Binder notes: a three-helix minibinder against a bacterial response regulator

The problem at this site is its mix of chemistry. A short loop offers exposed backbone groups and a few greasy side chains, and acidic residues sit close on either side of it. A binder therefore has to bury nonpolar surface while also satisfying polar and charged groups, and a side chain that serves one need can easily spoil the other. The target is a response regulator transcription factor from Eubacteriales, a member of a family that typically pairs a signal-receiving domain with a DNA-binding domain.

Target sequence: MRILLINAEQDERLFATFKHEHILYDQQPESDTLDISENIYDVIVYNATKLDEKTADAVRSLRESGDMTPLLVMAGHTTARARIRILNAGADNVLMRPCQSDEILAHVNALARRPRMMQSEILTAGDLTLDRGRCVLSSNDGEVRLSGKELQLVEMFLREPGQVLPREMLHEKVWGVGRDATYNNIEVYLTLVRRKLRAVGSKAELISERGIGYYLQEAE

Starting minibinder, 67 residues: SRAEISRLPVEILRHPDSPEAEAVFRRLLRLVKASGRYSLREQVRWLYRKYRGNPRLQAAYREIMLQ

The loop runs from the target's Glu160 to Pro166. Val164, Leu165 and Pro166 supply nonpolar surface, extended by Met169 on the following helix and Ile212 on a nearby strand. Glu160, Glu168, Glu172 and Glu209 supply negative charge. The binder met this surface mainly with its first and third helices. Everything below, structures and outcomes alike, was computed by a model that scores interfaces; nothing was measured, and whether any of these designs binds is unknown. Each design carried one substitution and was compared with the best design so far, called the incumbent.

The first design carried Arg37→Asn, in the loop just before the binder's third helix. Its predicted effect was positive, and it became the incumbent. Arg37 had made no steady contact with the target, whereas Asn37 hydrogen-bonded to the target's Glu160. Elsewhere, the binder's Arg2 gained a salt bridge with the same glutamate, and its Tyr38 came to pack on the target's Pro115 and Met118. A small polar side chain probably suited this spot beside an acid, but the gains elsewhere may have contributed too.

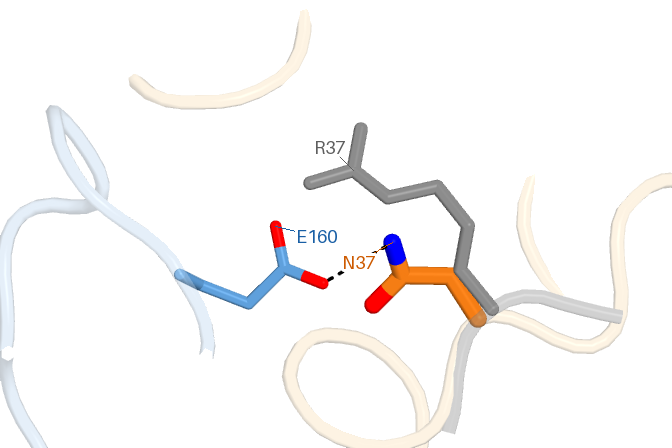
Arg37→Asn, with the old side chain in gray, the new one in orange and the target's Glu160 in blue. Here and below, any dashes link polar atoms that lie close in one sampled model; a bond that most other predictions lack is treated as absent in the text.

Next came Tyr38→Arg, at the start of the binder's third helix. The predicted effect was neutral, so the incumbent kept Tyr38. The tyrosine had packed on the target's Ala112, Arg114, Pro115 and Met118; the arginine held nothing steadily, and the binder's pose shifted. A salt bridge from the binder's Arg45 to the target's Asp42 disappeared, but so did two close approaches of like charges, while Ile5 and Leu40 of the binder gained contacts with the loop. These changes may have offset one another.

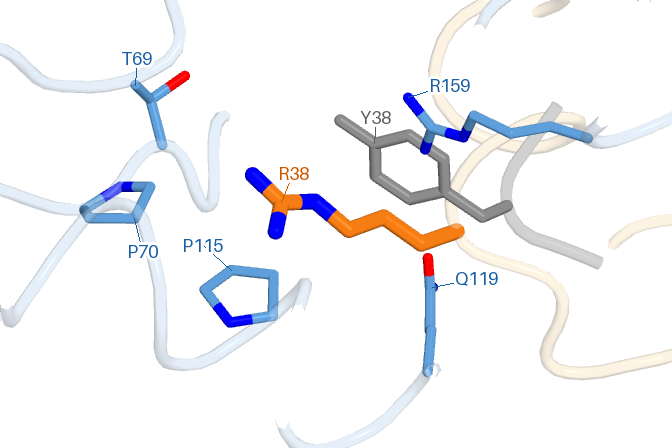
Tyr38→Arg, with the old binder laid onto the new pose and the target's Thr69, Pro70, Pro115, Gln119 and Arg159 shown.

Val10→Lys changed a residue in the middle of the binder's first helix. The prediction was strongly negative, and valine stayed. Val10 had packed on the target's Val164, Glu209 and Ile212. The model could not place Lys10 with any confidence, so its contacts are uncertain. A likely reason for the loss is that a long, charged side chain replaced a compact nonpolar one against a partly greasy surface, and the nearby Glu209 did not make up for it.

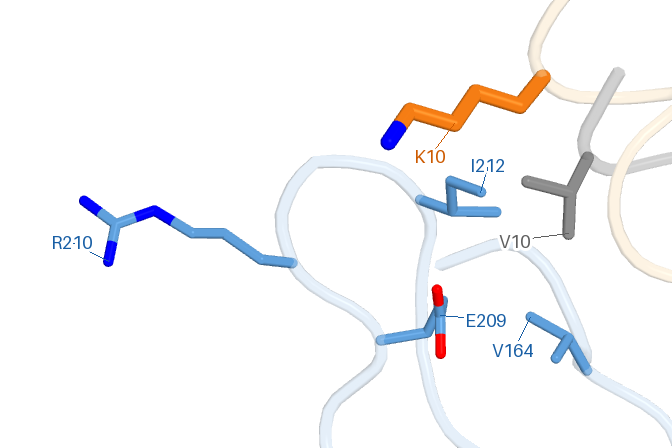
Val10→Lys, with the target's Val164, Glu209, Arg210 and Ile212.

Arg7→Glu reversed a charge on the same helix. Its predicted effect was negative, and the incumbent was unchanged. Arg7 had formed a salt bridge with the target's Glu209; Glu7 made no steady contact. The simplest inference is that an acid cannot replace a base opposite another acid. Other contacts changed as well: the binder's Ser6 lost its hold on Gln163 and Tyr48 lost a hydrogen bond to the backbone of Gly66, while Ile5 and Leu40 picked up contacts with the loop.

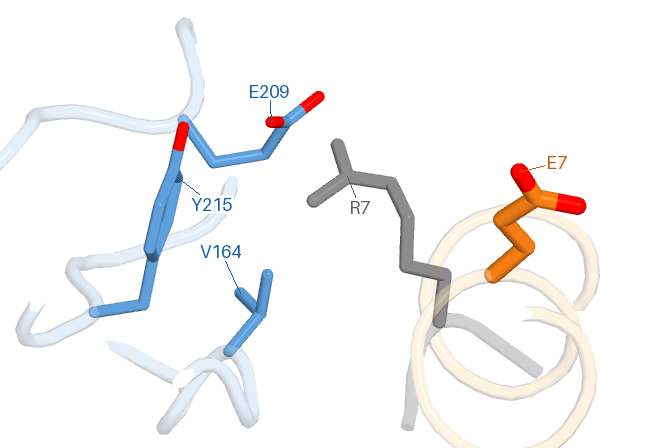
Arg7→Glu, with the target's Val164, Glu209 and Tyr215.

In the following design, Gln43→Tyr altered the binder's third helix where it faces the loop. The predicted effect was positive, and Tyr43 joined Asn37 in the incumbent. Gln43 had hydrogen-bonded to the backbone of the target's Val164 and packed on Met169. Tyr43 kept both contacts and also packed on Gln163, Val164 and Pro166. Its aromatic ring probably covered more of the nonpolar surface while its hydroxyl preserved some polar character. Around it, the binder's Ser6 lost its contacts with Gln163 and Val10 lost Ile212, but Ile5 and Leu40 gained contacts.

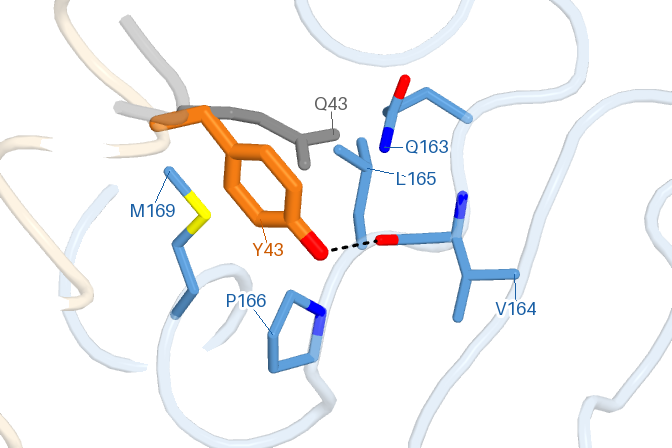
Gln43→Tyr, with the target's Gln163, Val164, Leu165, Pro166 and Met169.

Arg14→Asn fell further along the binder's first helix. Here the predicted effect was strongly negative, and arginine was retained. Arg14 had done several jobs at once: a salt bridge with the target's Glu209, a hydrogen bond to the backbone of Arg210 and packing on Ile212. Asn14 only grazed Ile212. The shorter, uncharged side chain presumably could not replace those contacts, even though the binder's Val10 regained its packing on Ile212.

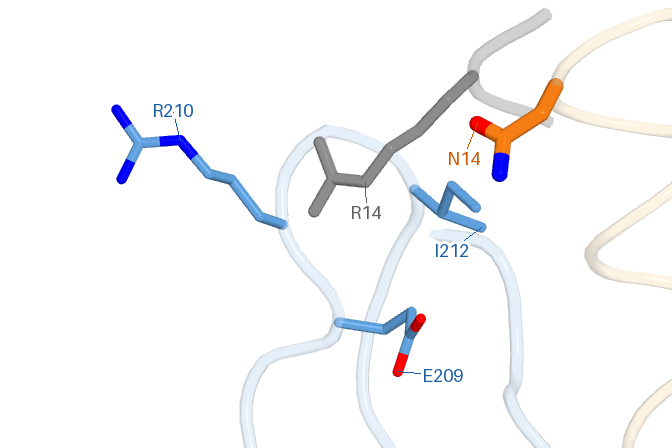
Arg14→Asn, with the target's Glu209, Arg210 and Ile212.

Tyr38→Arg was then tried again, now with Tyr43 in place. The predicted effect was again neutral, and the incumbent stood. This time the tyrosine had packed only on the target's Arg113, and the arginine once more found no steady partner. The pose shifted, too. Since losing the tyrosine's contacts made little difference in either background, this edge of the interface probably contributed little to predicted binding.

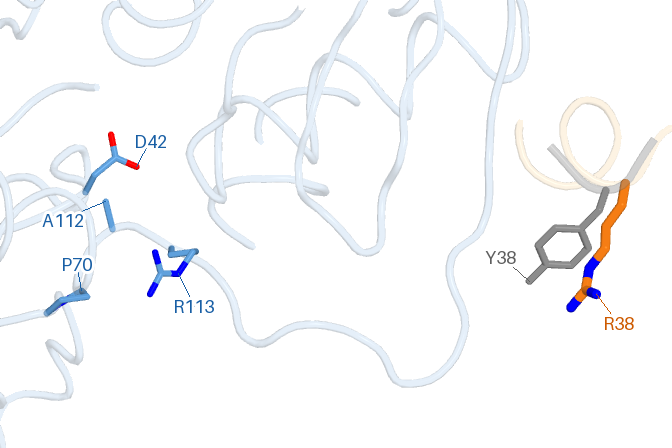
Tyr38→Arg in the later background, with the target's Asp42, Pro70, Ala112 and Arg113.

Arg45→Phe changed a residue on the binder's third helix that had no steady contact with the target. The substitution was predicted to be neutral, and Arg45 stayed. Phe45 did gain a contact, packing on the target's Asn39. That is a polar neighbor for a nonpolar ring, which may be why the added contact brought no predicted benefit.

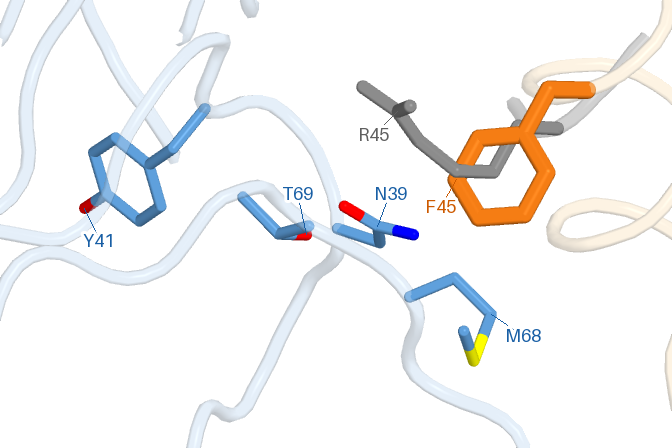
Arg45→Phe, with the target's Asn39, Tyr41, Met68 and Thr69.

Arg14→Leu returned to the first helix with a nonpolar side chain. The predicted effect was strongly negative, and Arg14 remained. Leu14 still packed on the target's Ile212, but the salt bridge with Glu209 and the hydrogen bond to the backbone of Arg210 were gone. Together with the asparagine result, this suggests that packing alone was not enough here and that the arginine's charge and polarity mattered. The pose also shifted, and the binder's Ile5 lost its backbone hydrogen bond to Gln163, so the blame may not rest on this side chain alone.

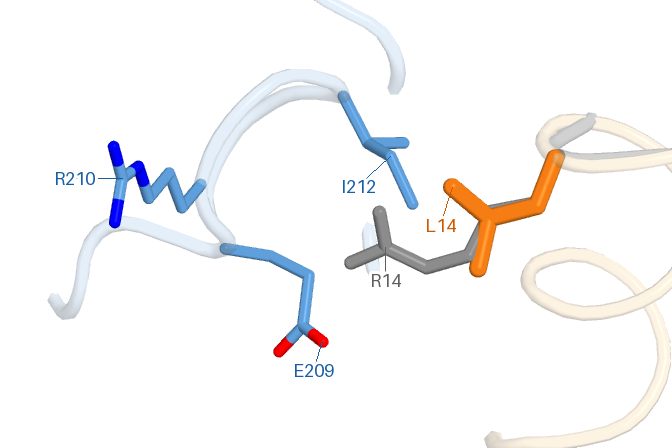
Arg14→Leu, with the target's Glu209, Arg210 and Ile212.

Tyr43→Trp exchanged one aromatic residue for a larger one. The model predicted a strongly negative effect, and Tyr43 was kept. Trp43 still packed on the target's Gln163, Val164 and Pro166 and still hydrogen-bonded to the backbone of Val164, but it lost Met169. Ile5 of the binder also lost its backbone hydrogen bond to Gln163. The extra bulk may have fitted poorly, though the contacts do not fully account for so large a drop.

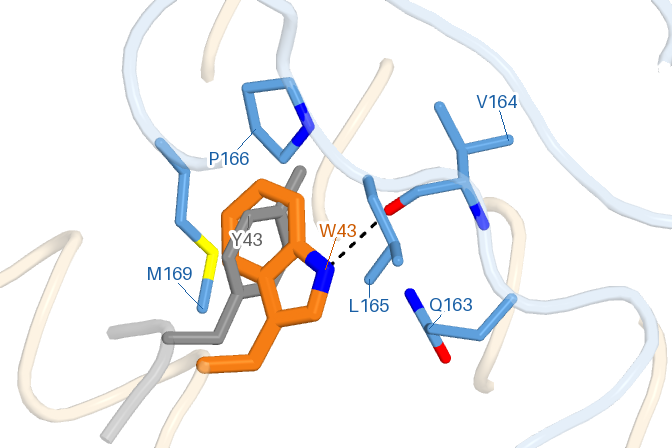
Tyr43→Trp, with the target's Gln163, Val164, Leu165, Pro166 and Met169.

Trp46→Tyr lay one turn further along the third helix. Its predicted effect was strongly negative, so the tryptophan stayed. Both side chains packed on the target's Pro166, Glu168 and Met169, but the hydrogen bond moved from Glu172 to Glu168. Other binder residues, Ser6, Val10 and Arg49, even gained contacts, while Ile5 lost one. A smaller ring may have covered the surface less well, but the listed contacts alone do not explain the size of the loss.

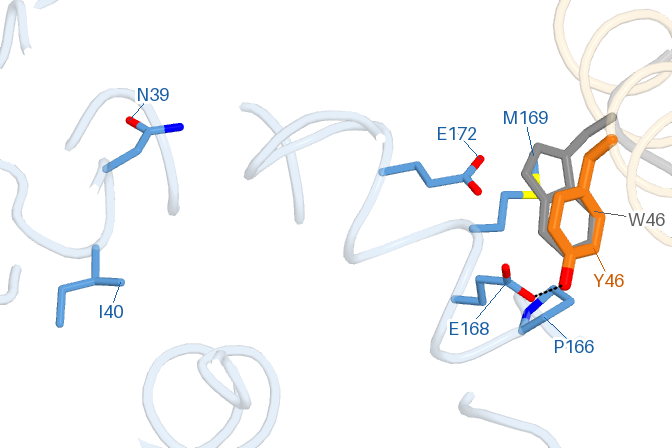
Trp46→Tyr, with the target's Asn39, Ile40, Pro166, Glu168, Met169 and Glu172.

Pro9→Phe introduced an aromatic side chain on the first helix. The predicted effect was positive, and Phe9 joined Asn37 and Tyr43 in the incumbent. Pro9 had only brushed the target's Gln163, whereas Phe9 packed on Pro166. With a shift in pose, the binder's Ser6 now hydrogen-bonded to the backbone of Gly162 and Val164 and packed on Gln163. In exchange, Tyr43 lost its hydrogen bond to Val164 and its packing on Pro166, and Ile5 lost its bond to Gln163. The added nonpolar surface probably helped, but its share cannot be separated from that of the new pose.

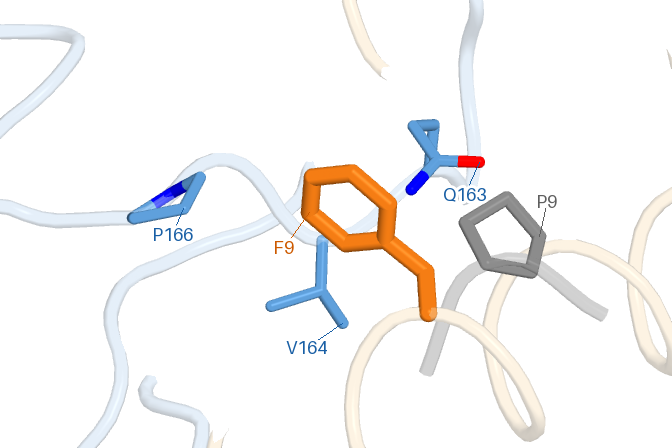
Pro9→Phe, with the target's Gln163, Val164 and Pro166.

Arg2→Lys swapped one basic residue for another near the start of the binder. The predicted effect was neutral, and Arg2 remained. Both side chains formed a salt bridge with the target's Glu160, although the pose shifted. Keeping the positive charge is the likeliest reason that so little changed.

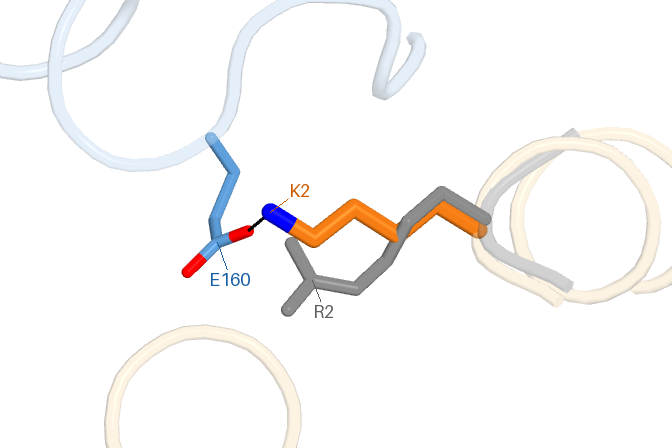
Arg2→Lys, with the target's Glu160.

Arg45→Met gave position 45 a flexible nonpolar side chain. No clear effect was predicted, and the incumbent was unchanged. Arg45 had only grazed the target's Ile36, Ser65 and Gly66, and Met45 made no steady contact. With so little at stake in the original contact, a neutral result was unsurprising.

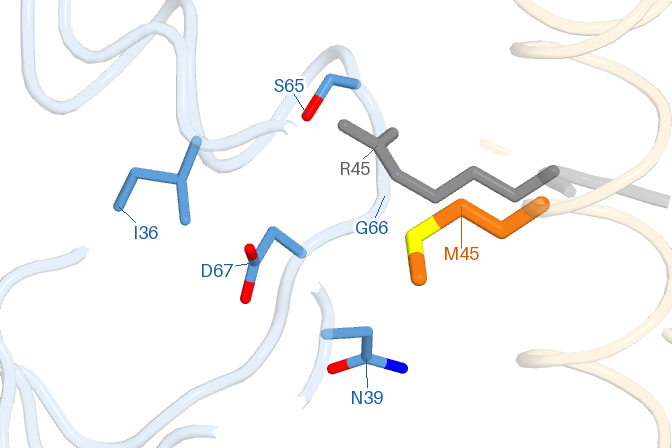
Arg45→Met, with the target's Ile36, Asn39, Ser65, Gly66 and Asp67.

Val10→Asn put a small polar side chain in the middle of the first helix. The prediction was strongly negative, and Val10 stayed in place. The valine had packed on the target's Val164 and Glu209; Asn10 kept only Val164. The binder's neighboring Ser6 also lost its hydrogen bonds to the backbone of Gly162 and Val164 and its packing on Gln163. As with lysine, a polar group probably suited this partly nonpolar contact poorly, and the loss around Ser6 may have added to the damage.

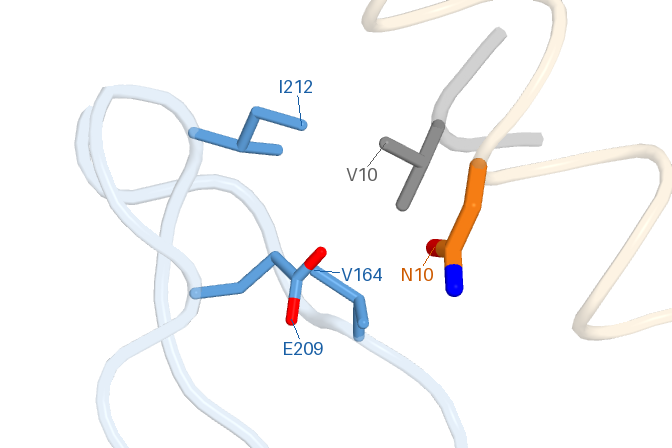
Val10→Asn, with the target's Val164, Glu209 and Ile212.

Arg2→Val removed the charge at position 2. The predicted effect was neutral, and arginine was kept. Val2 gave up the salt bridge with the target's Glu160 but packed on Gly162 and Gln163 in a shifted pose. The new packing may have compensated for the lost charge pairing, so this position did not appear to depend on a basic residue.

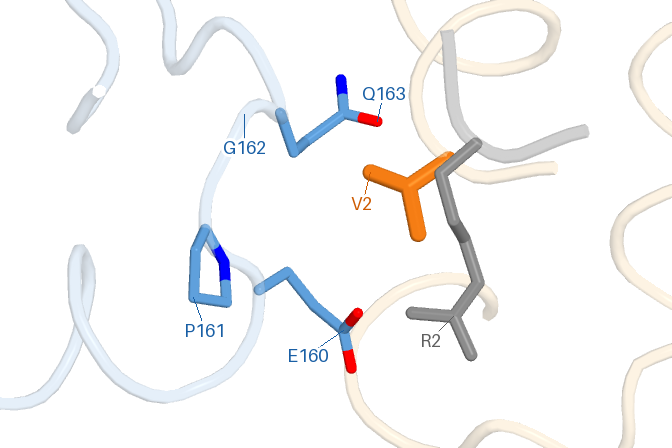
Arg2→Val, with the target's Glu160, Pro161, Gly162 and Gln163.

Ser6→Tyr placed a large aromatic residue where the binder's first helix meets the loop. The predicted effect was negative, and Ser6 stayed. Serine had hydrogen-bonded to the backbone of the target's Gly162 and Val164 and packed on Gln163. Tyr6 instead hydrogen-bonded to Glu160 and the backbone of Pro161, and packed on Pro161, Gly162 and Gln163. Despite these new contacts, the pose shifted, and the binder's Ser39 and Leu40 lost theirs with Glu160 and Gln163. The larger side chain was probably too bulky for this close approach.

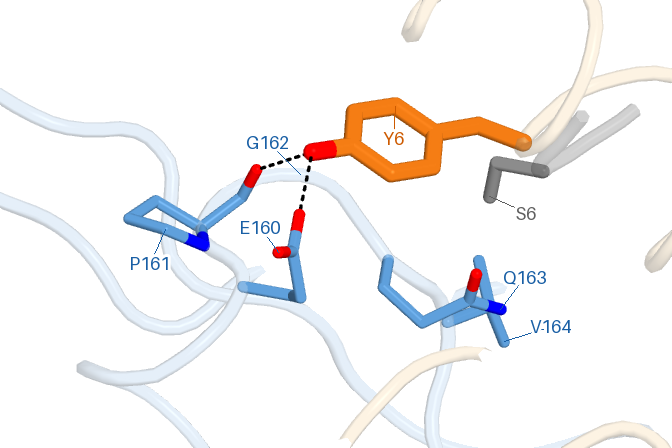
Ser6→Tyr, with the target's Glu160, Pro161, Gly162, Gln163 and Val164.

Arg45→Lys kept the positive charge at position 45. The predicted effect was neutral, and the incumbent stood. Arg45 had only brushed the target's Ile36, Ser65 and Gly66, and Lys45 held no steady contact. Phenylalanine, methionine and lysine were thus all tolerated here, which suggests that this position had little influence on the predicted interface.

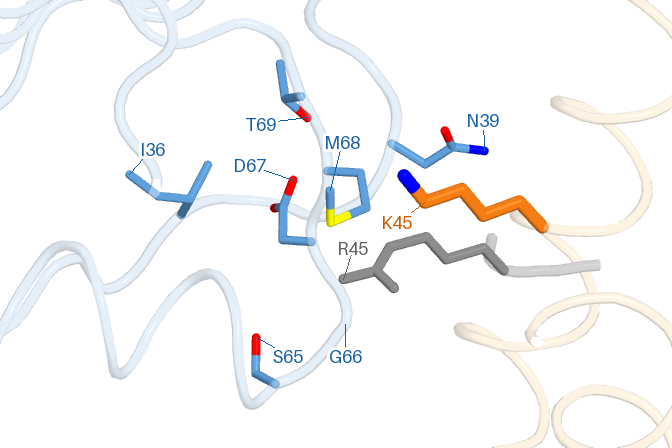
Arg45→Lys, with the target's Ile36, Asn39, Ser65, Gly66, Asp67, Met68 and Thr69.

The best design overall was therefore the one carrying Arg37→Asn, Gln43→Tyr and Pro9→Phe. Its predicted effect relative to the starting binder was strongly positive, and the model was confident in its interface.

Final binder sequence: SRAEISRLFVEILRHPDSPEAEAVFRRLLRLVKASGNYSLREYVRWLYRKYRGNPRLQAAYREIMLQ

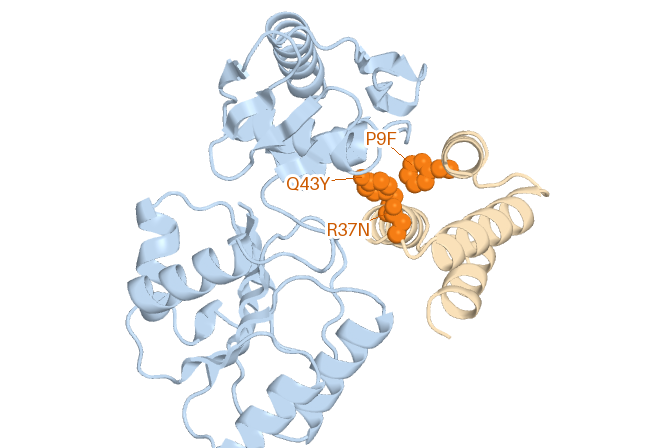
The whole final complex, with the target in pale blue, the binder in pale orange and the side chains that differ from the start as orange spheres.

The predictions favored a binder that covered the loop's nonpolar surface without giving up its charged and polar contacts. On the first helix, position 10 favored compact, nonpolar valine over lysine or asparagine. Position 14 favored arginine, which paired with the target's Glu209 while also reaching the backbone of Arg210 and packing on Ile212; neither a short polar nor a purely nonpolar replacement sufficed. A basic residue was also favored at position 7, where an acid faced Glu209 poorly. Small serine was preferred to tyrosine at position 6, close to the loop backbone. Phenylalanine at position 9 looked favorable beside Pro166, though the accompanying shift in pose leaves its own share uncertain.

On the third helix, position 43 favored tyrosine over both glutamine and tryptophan, so size seemed to matter as well as aromaticity. Position 46 favored tryptophan over tyrosine, against Pro166, Glu168 and Met169. In the loop before that helix, asparagine at position 37 was favored beside Glu160, with the same caution about changes elsewhere. Positions 2, 38 and 45 tolerated every substitution tried and look like freer choices. The changes to avoid, on these predictions, are polar replacements at position 10, loss of the arginine at 14, an acid facing Glu209, and added bulk at positions 6 and 43.